# Fitting an antibody to a charged site on a DUF2513 protein

How does a binder grip a surface where charged side chains surround a few greasy ones? This site on a DUF2513 domain-containing protein mixes leucines with acidic and basic residues on helices, beside a loop with exposed backbone. Any polar group the binder covers gives up water and needs a partner in return.

Target sequence: MKRDMDLIRLLLLEIEEKHDGTGRAVNVQVDGRPRDEVTEHLFMLAEAGLIEGRDASHLQGRNFLVLRMTWNGHEFLDGIRDPKIWAETKEGAKKVGAFSLDVFSAIAKGIVKKKIADLSGVEIDL

Starting antibody Fv: VH: EVQLVESGGGLVQPGGSLRLSCAASGFNVRKRAMHWVRQAPGKGLEWVGWIQAKYEYTNYADSVKGRFTISADTSKNTAYLQMNSLRAEDTAVYYCARFPGLQDDDDDPNANSAYWGQGTLVTVSS VL: DIQMTQSPSSLSASVGDRVTITCRASQDVSKYLAWYQQKPGKAPKLLIYSADSLQSGVPSRFSGSGSGTDFTLTISSLQPEDFATYYCQQLASTPLTFGQGTKVEIK

In silico complex, binder last:
Amino acid sequence: MKRDMDLIRLLLLEIEEKHDGTGRAVNVQVDGRPRDEVTEHLFMLAEAGLIEGRDASHLQGRNFLVLRMTWNGHEFLDGIRDPKIWAETKEGAKKVGAFSLDVFSAIAKGIVKKKIADLSGVEIDL
Amino acid sequence: EVQLVESGGGLVQPGGSLRLSCAASGFNVRKRAMHWVRQAPGKGLEWVGWIQAKYEYTNYADSVKGRFTISADTSKNTAYLQMNSLRAEDTAVYYCARFPGLQDDDDDPNANSAYWGQGTLVTVSS
Amino acid sequence: DIQMTQSPSSLSASVGDRVTITCRASQDVSKYLAWYQQKPGKAPKLLIYSADSLQSGVPSRFSGSGSGTDFTLTISSLQPEDFATYYCQQLASTPLTFGQGTKVEIK
């Protein structure tokens, strides 16, 4: 199963919306995406340190219950939250032929840096 | 009772534009992906695209990408299909639809049901 | 993109016949496949979801089977109201493609 970066972004958005601070583990779903695809991406997000949760797998299938998004998860999501920035970030990753989280973050930061420079005339180092 | 009602079809010249509406009732368009499907006269079904209104996330078939835009107004519980640069091959009956869910959803007993509007005819002709 | 190929494109059958329609995906779609019935001038109607689950209100003479790439819709005893066009649809990956359709005609 290939990692789908659109699904990664949608899952982080959904986790942010569902998190209520109670410490309860929750099932996370994205309508129109297959359950096994969502479950595997939740495991990948946990492995990457972007979310915390519990492996709730059983004999009939794999399952992952989400407790929270980590600080690094929030930092990644905030870099790509805006749909226009996300679209440009994906195009940039396609041009360089690399699709790691670090590449997506670096491209998204570059887009924001350019926008800040264009709007204010001030160049910043992100 | 779930209902989907399309409107806005008609006759338009090549290169023209048309906006279709899909008024939904019996569920919240913010919670379920909304799809557009078309059927050319005497032909099969072709998926046009979808919107997940919660995330402002859209995806399109290659045949319409760059010319068609799907949007939603959650306050009106309505999805839209904006069709630009229309061509003769865009002549079809256009349906809006909600497809079966791909997740277990104990909160919605109709999650695995599908719903289609009645269709609205778009004719692109000189 | 995942291509869906239905077979046959059309068939003629008599009331009471057993009808089998197949659908082949160009890539593994697991169980994320639906079957629809469409009559002229009407929207499609869902018969089967998740490859083999019968939709509520659909007669038990309809059944679905398969997983992965090869799927079958079976009508165990064709009734007069079953003369229609049938479509499969994969729901695993966008674009959510349909088969080209199978027209079931009265003989």
């Amino acid at each position: 199963m290939k990692r789908d970066m659109d699904l990664i972004r949608l899952l982080l958005l959904e986790i942010e919306e569902k998190h209520d601070g109670t410490g309860r583990a929750v099932n996370v779903q994205v309508d129109g995406r297959p359950r096994d695809e969502v479950t595997e991406h939740l495991f990948m997000l946990a492995e990457a340190g972007l979310i915390e949760g519990r492996d709730a797998s059983h004999l009939q299938g794999r399952n992952f219950l989400v407790l929270r998004m980590t600080w690094n998860g929030h930092e990644f999501l905030d870099g790509i939250r805006d749909p226009k920035i996300w679209a440009e970030t994906k195009e940039g990753a396609k041009k360089v032929g690399a699709f790691s989280l670090d590449v997506f973050s670096a491209i998204a930061k570059g887009i924001v840096k350019k926008k800040i420079a264009d709007l204010s005339g001030v160049e910043i180092d992100l | 009772e779930v209902q989907l009602v399309e409107s806005g079809g008609g006759l338009v010249q090549p290169g023209g534009s048309l906006r279709l509406s899909c008024a939904a009732s019996g569920f919240n368009v913010r919670k379920r992906a909304m799809h557009w499907v078309r059927q050319a006269p005497g032909k099969g079904l072709e998926w046009v695209g979808w919107i997940q209104a919660k995330y402002e996330y859209t995806n399109y078939a290659d045949s319409v990408k760059g010319r068609f835009t799907i949007s939603a107004d959650t306050s009106k519980n309505t999805a839209y299909l904006q069709m630009n640069s229309l061509r003769a091959e865009d002549t079809a009956v256009y349906y809006c639809a909600r497809f079966p869910g791909l997740q277990d959803d104990d909160d919605d007993p109709n999650a695995n049901s599908a719903y289609w509007g009645q269709g609205t005819l778009v004719t692109v002709s000189s | 993109d995942i291509q869906m190929t239905q077979s046959p494109s059309s068939l003629s059958a008599s009331v009471g016949d057993r009808v089998t329609i197949t659908c082949r995906a160009s890539q593994d779609v697991s169980k994320y496949l639906a079957w629809y019935q469409q009559k002229p001038g009407k929207a499609p109607k869902l018969l089967i979801y998740s490859a083999d689950s019968l939709q509520s209100g659909v007669p038990s003479r309809f059944s679905g089977s398969g997983s992965g790439t090869d799927f079958t819709l079976t009508i165990s005893s064709l009734q007069p109201e079953d003369f229609a066009t049938y479509y499969c649809q994969q729901l695993a990956s966008t674009p959510l493609t349909f088969g080209q359709g199978t027209k079931v005609e009265i003989k």

HC and LC mark the antibody's heavy and light chains, and numbering is sequential along each chain. All structures and shifts in binding here are computed, not measured.

## 1. HC Tyr57Ile and HC Asp104Ser

Do these changes strengthen binding to the target?

Prediction: No, binding gets far weaker than in the starting design. There, HC Tyr57 rests against target Asp6 and Leu10 and hydrogen-bonds to Asp6, while HC Asp104 forms a salt bridge with target Arg35. The candidate gives up the ring and the charge, but with no reliable structure, neither loss can be singled out.

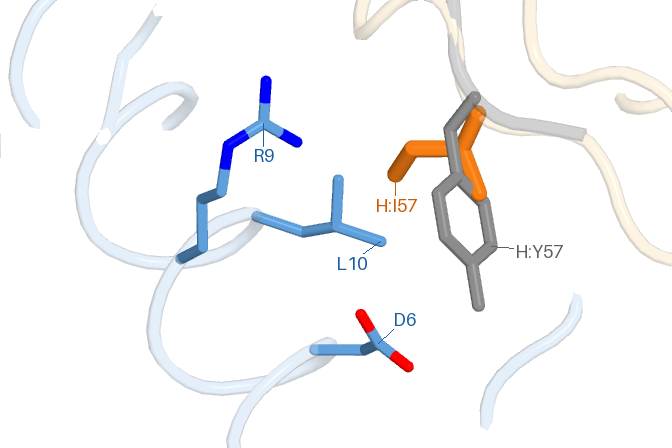
HC Tyr57Ile overlaid on the earlier pose near target Asp6, Arg9 and Leu10, with the old side chain gray, the new one orange and target residues blue. Each close-up shows one of several predicted models, with close polar atoms joined by dashes; the text follows the consensus of the predictions, so the two can differ.

## 2. LC Lys31Tyr

Is binding diminished in the LC Lys31Tyr candidate?

Prediction: Yes, greatly diminished. LC Lys31 has no lasting contact with the target, and the tyrosine version cannot be placed with confidence, so the contacts leave this loss unexplained.

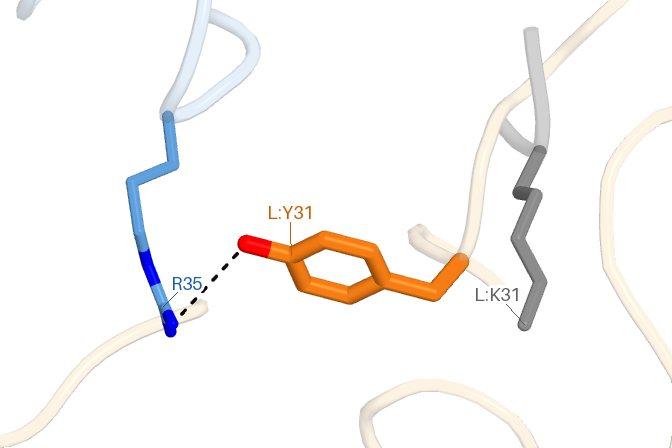
LC Lys31Tyr, shown with target Arg35.

## 3. HC Lys31Asn and HC Thr58Ser

How, does this pair change binding?

Prediction: It boosts binding, and both changes are carried forward. HC residue 31 only grazes target Asp31, as lysine or asparagine, and HC residue 58 makes no steady contact in either form. The contacts reveal neither the cause nor which change matters.

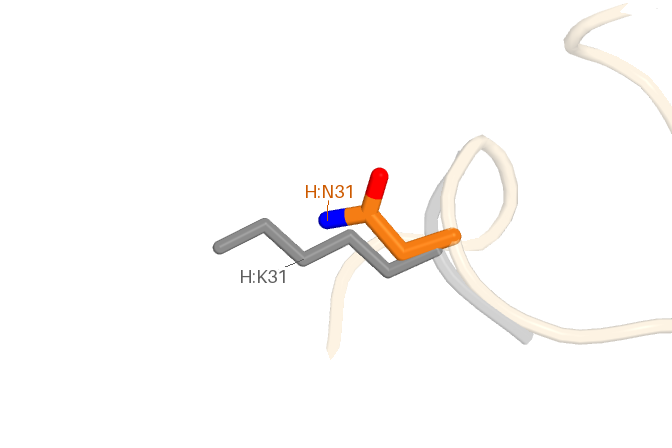
HC Lys31Asn, with no target residue near enough to draw.

## 4. LC Ala92Ser

Does LC Ala92Ser strengthen binding?

Prediction: No, binding stays about the same as in the best design so far, which keeps its alanine. Either side chain just brushes target Pro34, so the added hydroxyl seems to find nothing useful to do.

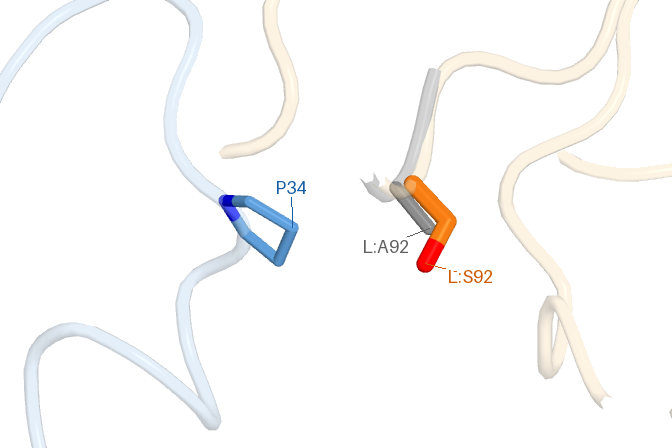
LC Ala92Ser beside target Pro34.

## 5. HC Arg30Phe and LC Tyr32Val

Is binding diminished with these two changes?

Prediction: Yes, sharply. HC Arg30 pairs with the opposite charge of target Glu17, while LC Tyr32 lies against target Pro34 and hydrogen-bonds to Asp36. The candidate yields no trustworthy complex. Phenylalanine has no charge, and valine lacks tyrosine's reach and hydroxyl, so either could be responsible.

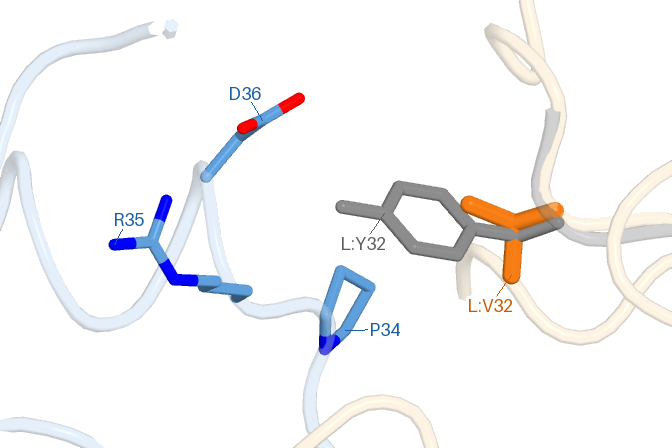
LC Tyr32Val overlaid on the earlier pose, with target Pro34, Arg35 and Asp36.

## 6. HC Tyr55Trp and LC Ser30Pro

What does this pair do to binding?

Prediction: It erodes binding severely. HC Tyr55 sits against target Leu10, Leu13 and Glu14, with a hydrogen bond to Glu14. Tryptophan keeps all of this and also reaches target Glu17. LC Pro30 skims target Asp36, where serine makes no steady contact, and LC Tyr32 gains packing against that aspartate.

These contacts do not explain the loss. The larger ring or the rigid proline may introduce strain; added contact need not mean a better fit.

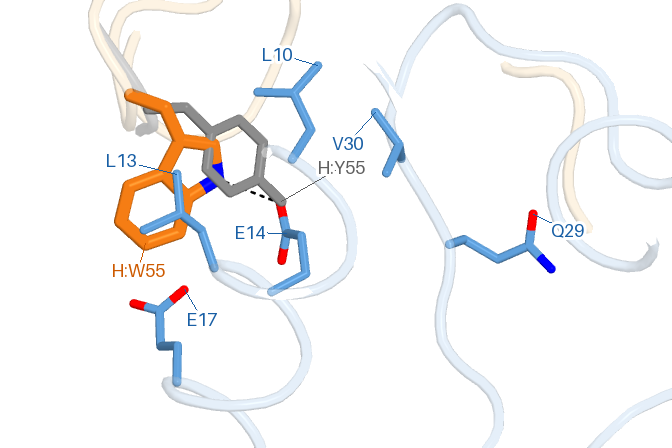
HC Tyr55Trp among target Leu10, Leu13, Glu14 and Glu17.

## 7. HC Tyr55Phe and HC Tyr57Ile

Do these changes tighten the antibody's hold?

Prediction: No, binding gets much weaker, and no dependable structure emerges. The tyrosines cover the target's helical patch around Leu10 and hydrogen-bond to its Glu14 and Asp6. Both replacements are purely hydrophobic, which may suit the leucines but not the neighboring acids. Neither change is tested alone.

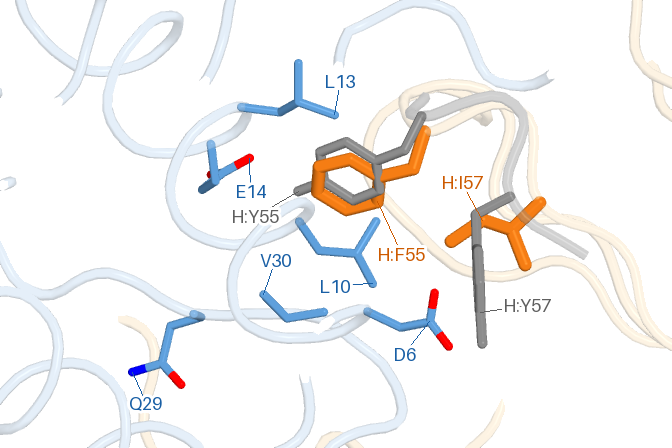
HC Tyr55Phe and HC Tyr57Ile, with target Asp6, Leu10, Leu13 and Glu14.

## 8. LC Lys31Tyr

Is binding diminished when LC Lys31Tyr is made in the best design so far?

Prediction: Yes, greatly, as in the starting design. This time the complex can be modelled, but neither lysine nor tyrosine engages the target steadily. An indirect effect on loop shape or overall charge is possible, though the contacts show no cause.

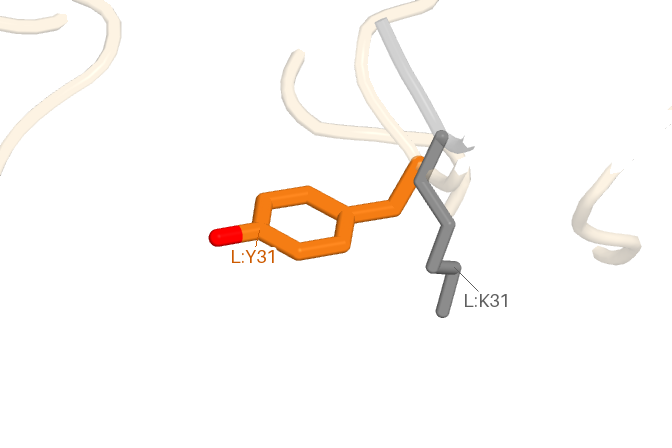
LC Lys31Tyr, with no target residue within drawing range.

## 9. HC Arg32Glu

How does HC Arg32Glu change binding?

Prediction: It erodes binding drastically, leaving the antibody's placement uncertain. HC Arg32 lies against target Asp31 and forms a salt bridge with it. Glutamate reverses the charge, probably turning attraction into repulsion. Because this change comes alone, it points directly to the importance of the arginine.

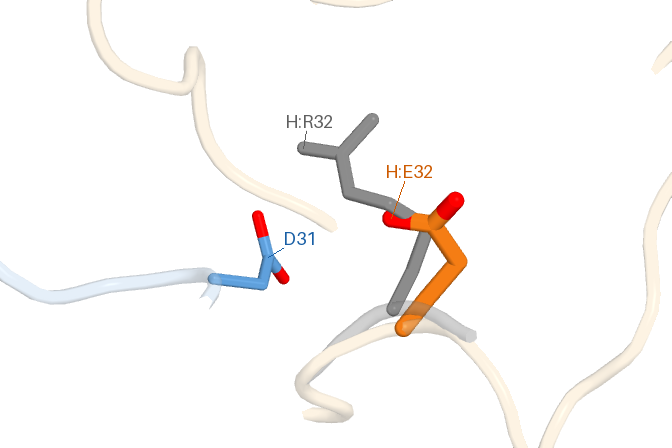
HC Arg32Glu overlaid on the earlier pose beside target Asp31.

## 10. HC Gln103Tyr

Does HC Gln103Tyr strengthen binding?

Prediction: Yes, it strengthens binding and joins the best design so far. In the third HC binding loop, Gln103 presses against target Gln29 and Arg35 and hydrogen-bonds to the backbone of target Arg33. Tyrosine preserves these contacts, adding packing against target Val30 and a hydrogen bond to its backbone. A broad ring with a polar tip seems to fill this space better while still satisfying the loop's backbone.

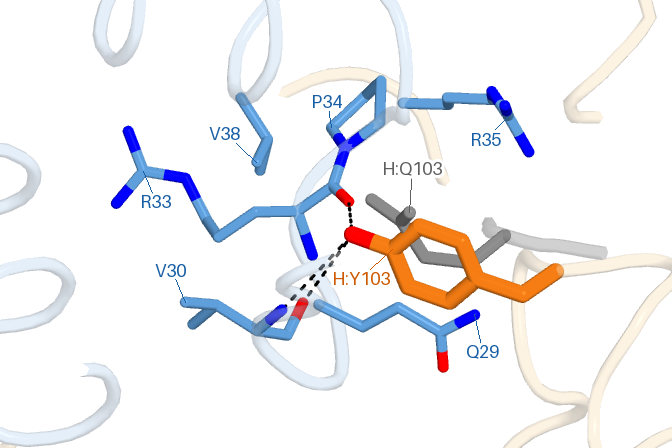
HC Gln103Tyr among target Gln29, Val30, Arg33 and Arg35.

## 11. HC Ala53Ser and LC Ala92Ser

Is binding diminished with these two serines?

Prediction: Yes, diminished. HC residue 53 has no steady target contact before or after, and LC residue 92 still only brushes target Pro34. The LC change is roughly neutral alone in an earlier design, so suspicion falls on HC Ala53Ser, although the contacts offer no mechanism.

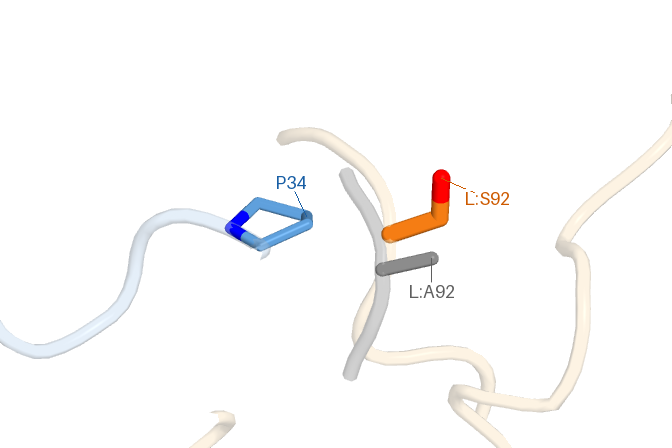
LC Ala92Ser near target Pro34.

## 12. HC Trp50Glu and HC Asp105Glu

What effect do these two glutamates have on binding?

Prediction: They boost binding, and both are kept. HC Trp50 leans on target Gly32, whereas glutamate there has no lasting contact. Going into this candidate, HC Asp105 hydrogen-bonds to target Gln29 and forms a salt bridge with target Arg35; HC Glu105 retains only the hydrogen bond. The design improves while shedding contacts, so they do not explain the gain, and neither change can claim it alone.

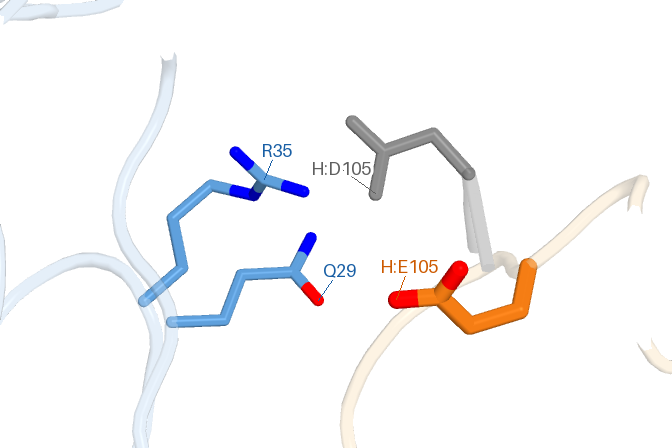
HC Asp105Glu with target Gln29 and Arg35.

## 13. HC Ala33Trp and HC Tyr55Met

Does this pair make binding stronger?

Prediction: No, binding gets far weaker, with no reliable arrangement of the complex. HC Ala33 hydrogen-bonds through its backbone to target Asp31, a close approach that tryptophan might obstruct. HC Tyr55 covers the helical patch, bonding to target Glu14 and, through backbone, to target Arg9. Methionine offers neither its ring nor its hydroxyl, so either change could be costly.

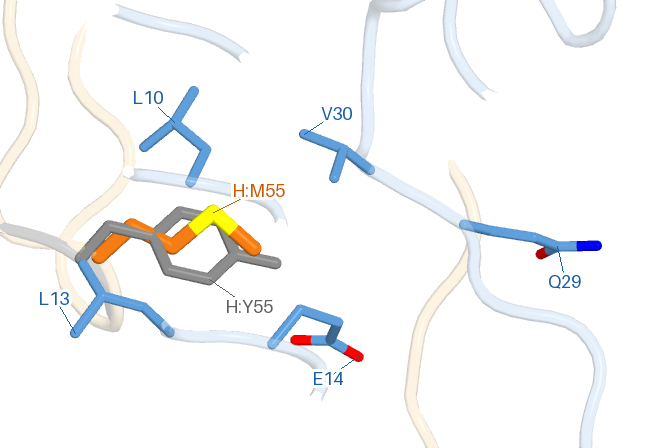
HC Tyr55Met overlaid on the earlier pose near target Leu10, Leu13 and Glu14.

## 14. HC Ala33Asp and HC Tyr103Leu

Is binding diminished in this candidate?

Prediction: Yes, by a wide margin, and its position on the target is unresolved. Aspartate at HC 33 would put a negative charge near target Asp31. A leucine side chain at HC 103 cannot reproduce tyrosine's hydrogen bonds to the backbone of target Val30 and Arg33. Both are plausible causes.

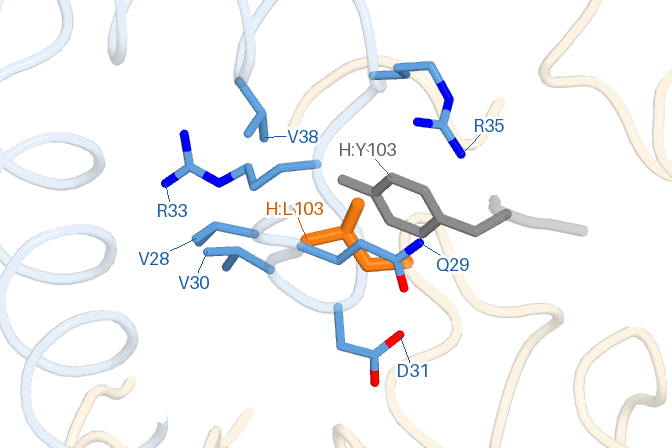
HC Tyr103Leu overlaid on the earlier pose, with target Gln29, Val30, Arg33 and Arg35.

## 15. HC Tyr57Met and LC Ala92Leu

How do these changes affect binding?

Prediction: They erode binding heavily. In the best design so far, HC Tyr57 rests on target Asp6 and Leu10, and LC Ala92 hardly reaches target Pro34. Flexible methionine may replace a flat ring poorly, or leucine may crowd its surroundings. With no credible structure for the candidate, both remain guesses.

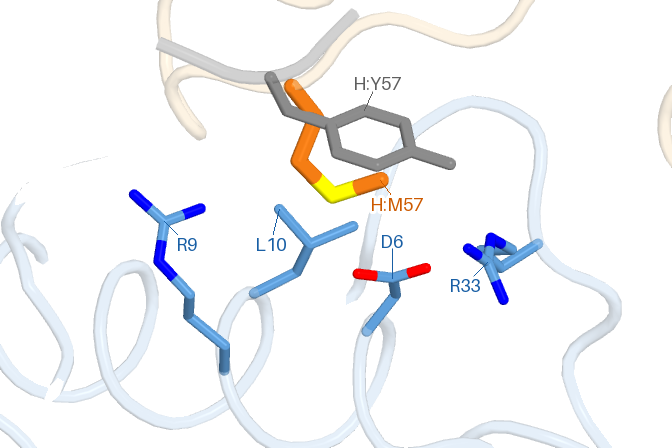
HC Tyr57Met overlaid on the earlier pose near target Asp6, Arg9, Leu10 and Arg33.

## 16. HC Tyr103Pro

Does HC Tyr103Pro strengthen binding?

Prediction: No, binding gets weaker. Proline only grazes target Gln29, giving up tyrosine's packing against target Arg35 and its hydrogen bonds to the loop's backbone. Next door, HC Leu102 loses contact with target Gly32. Proline is probably too short here, and it may also reshape the antibody loop.

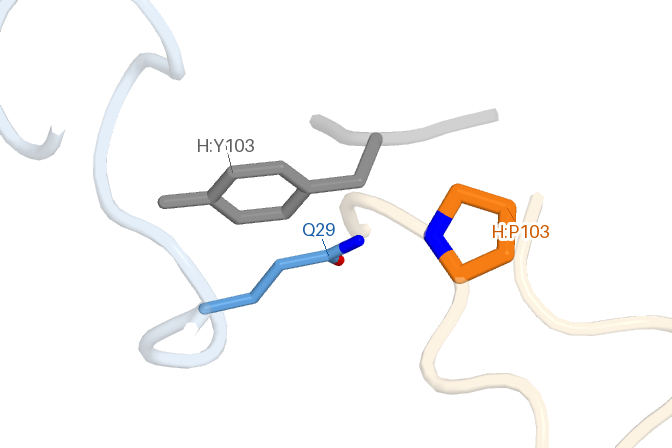
HC Tyr103Pro near target Gln29, with the old binder overlaid on the new pose.

## 17. HC Arg30Gly and HC Leu102Phe

Is binding diminished by this pair?

Prediction: Yes, greatly. Glycine removes the salt bridge between HC Arg30 and target Glu17, while HC Phe102 covers target Gly32, Arg33 and Pro34 just as leucine does. HC Lys54 trades its packing against target Glu17 for a salt bridge with it, and HC Tyr103 loses its hydrogen bond to target Val30. The missing arginine is a likely contributor, consistent with candidate 5, but phenylalanine may also disturb its neighbor.

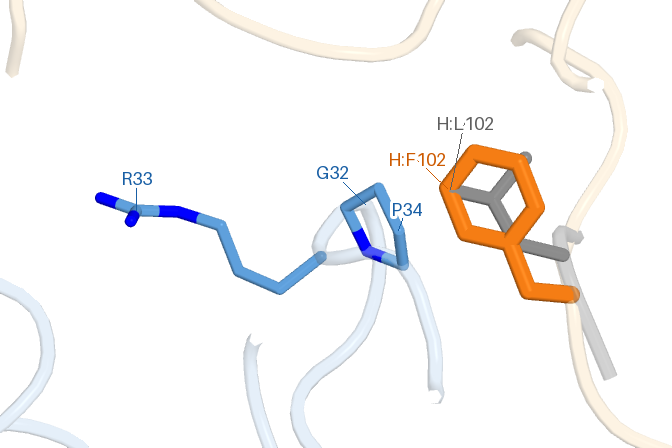
HC Leu102Phe with target Gly32, Arg33 and Pro34.

## Which design comes out best?

Candidate 12 does, carrying HC Lys31Asn, Trp50Glu, Thr58Ser, Gln103Tyr and Asp105Glu with an unchanged LC. It is predicted to bind far better than the starting design, and its interface is modelled with confidence.

Final sequence: VH: EVQLVESGGGLVQPGGSLRLSCAASGFNVRNRAMHWVRQAPGKGLEWVGEIQAKYEYSNYADSVKGRFTISADTSKNTAYLQMNSLRAEDTAVYYCARFPGLYDEDDDPNANSAYWGQGTLVTVSS VL: DIQMTQSPSSLSASVGDRVTITCRASQDVSKYLAWYQQKPGKAPKLLIYSADSLQSGVPSRFSGSGSGTDFTLTISSLQPEDFATYYCQQLASTPLTFGQGTKVEIK

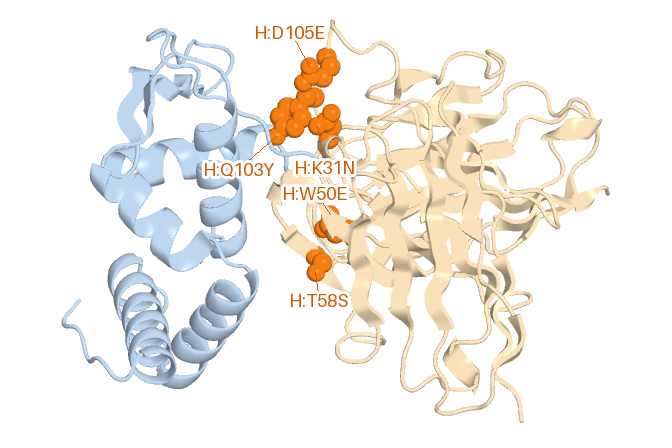
The final complex, with the target pale blue, the binder pale orange and side chains that differ from the start as orange spheres.

## What does this target want from a binder?

The predictions favor positive side chains facing the target's acids: HC Arg32 at Asp31, HC Arg30 at Glu17 and HC Lys54 at Glu14. Over the helical patch around target Leu10, they favor tyrosines at HC 55 and 57. Among these positions, only HC 32 is tested by a lone change.

Along the target's loop, the best-supported choice is tyrosine at HC 103, combining broad packing with hydrogen bonds to the backbone. In the modelled interface, small HC Ala33 and polar HC Gln52 hydrogen-bond to target Asp31, and HC Glu105 to target Gln29. Hydrophobic HC Leu102 and aromatic LC Tyr32 cover target Pro34.

The predictions disfavor a negative charge at HC 32, proline at HC 103 and tyrosine at LC 31. Paired changes also argue, less directly, against bulk or charge at HC 33 and against replacing HC Arg30 or the interface tyrosines. Even positions with little or no target contact deserve care, since they too can shift predicted binding.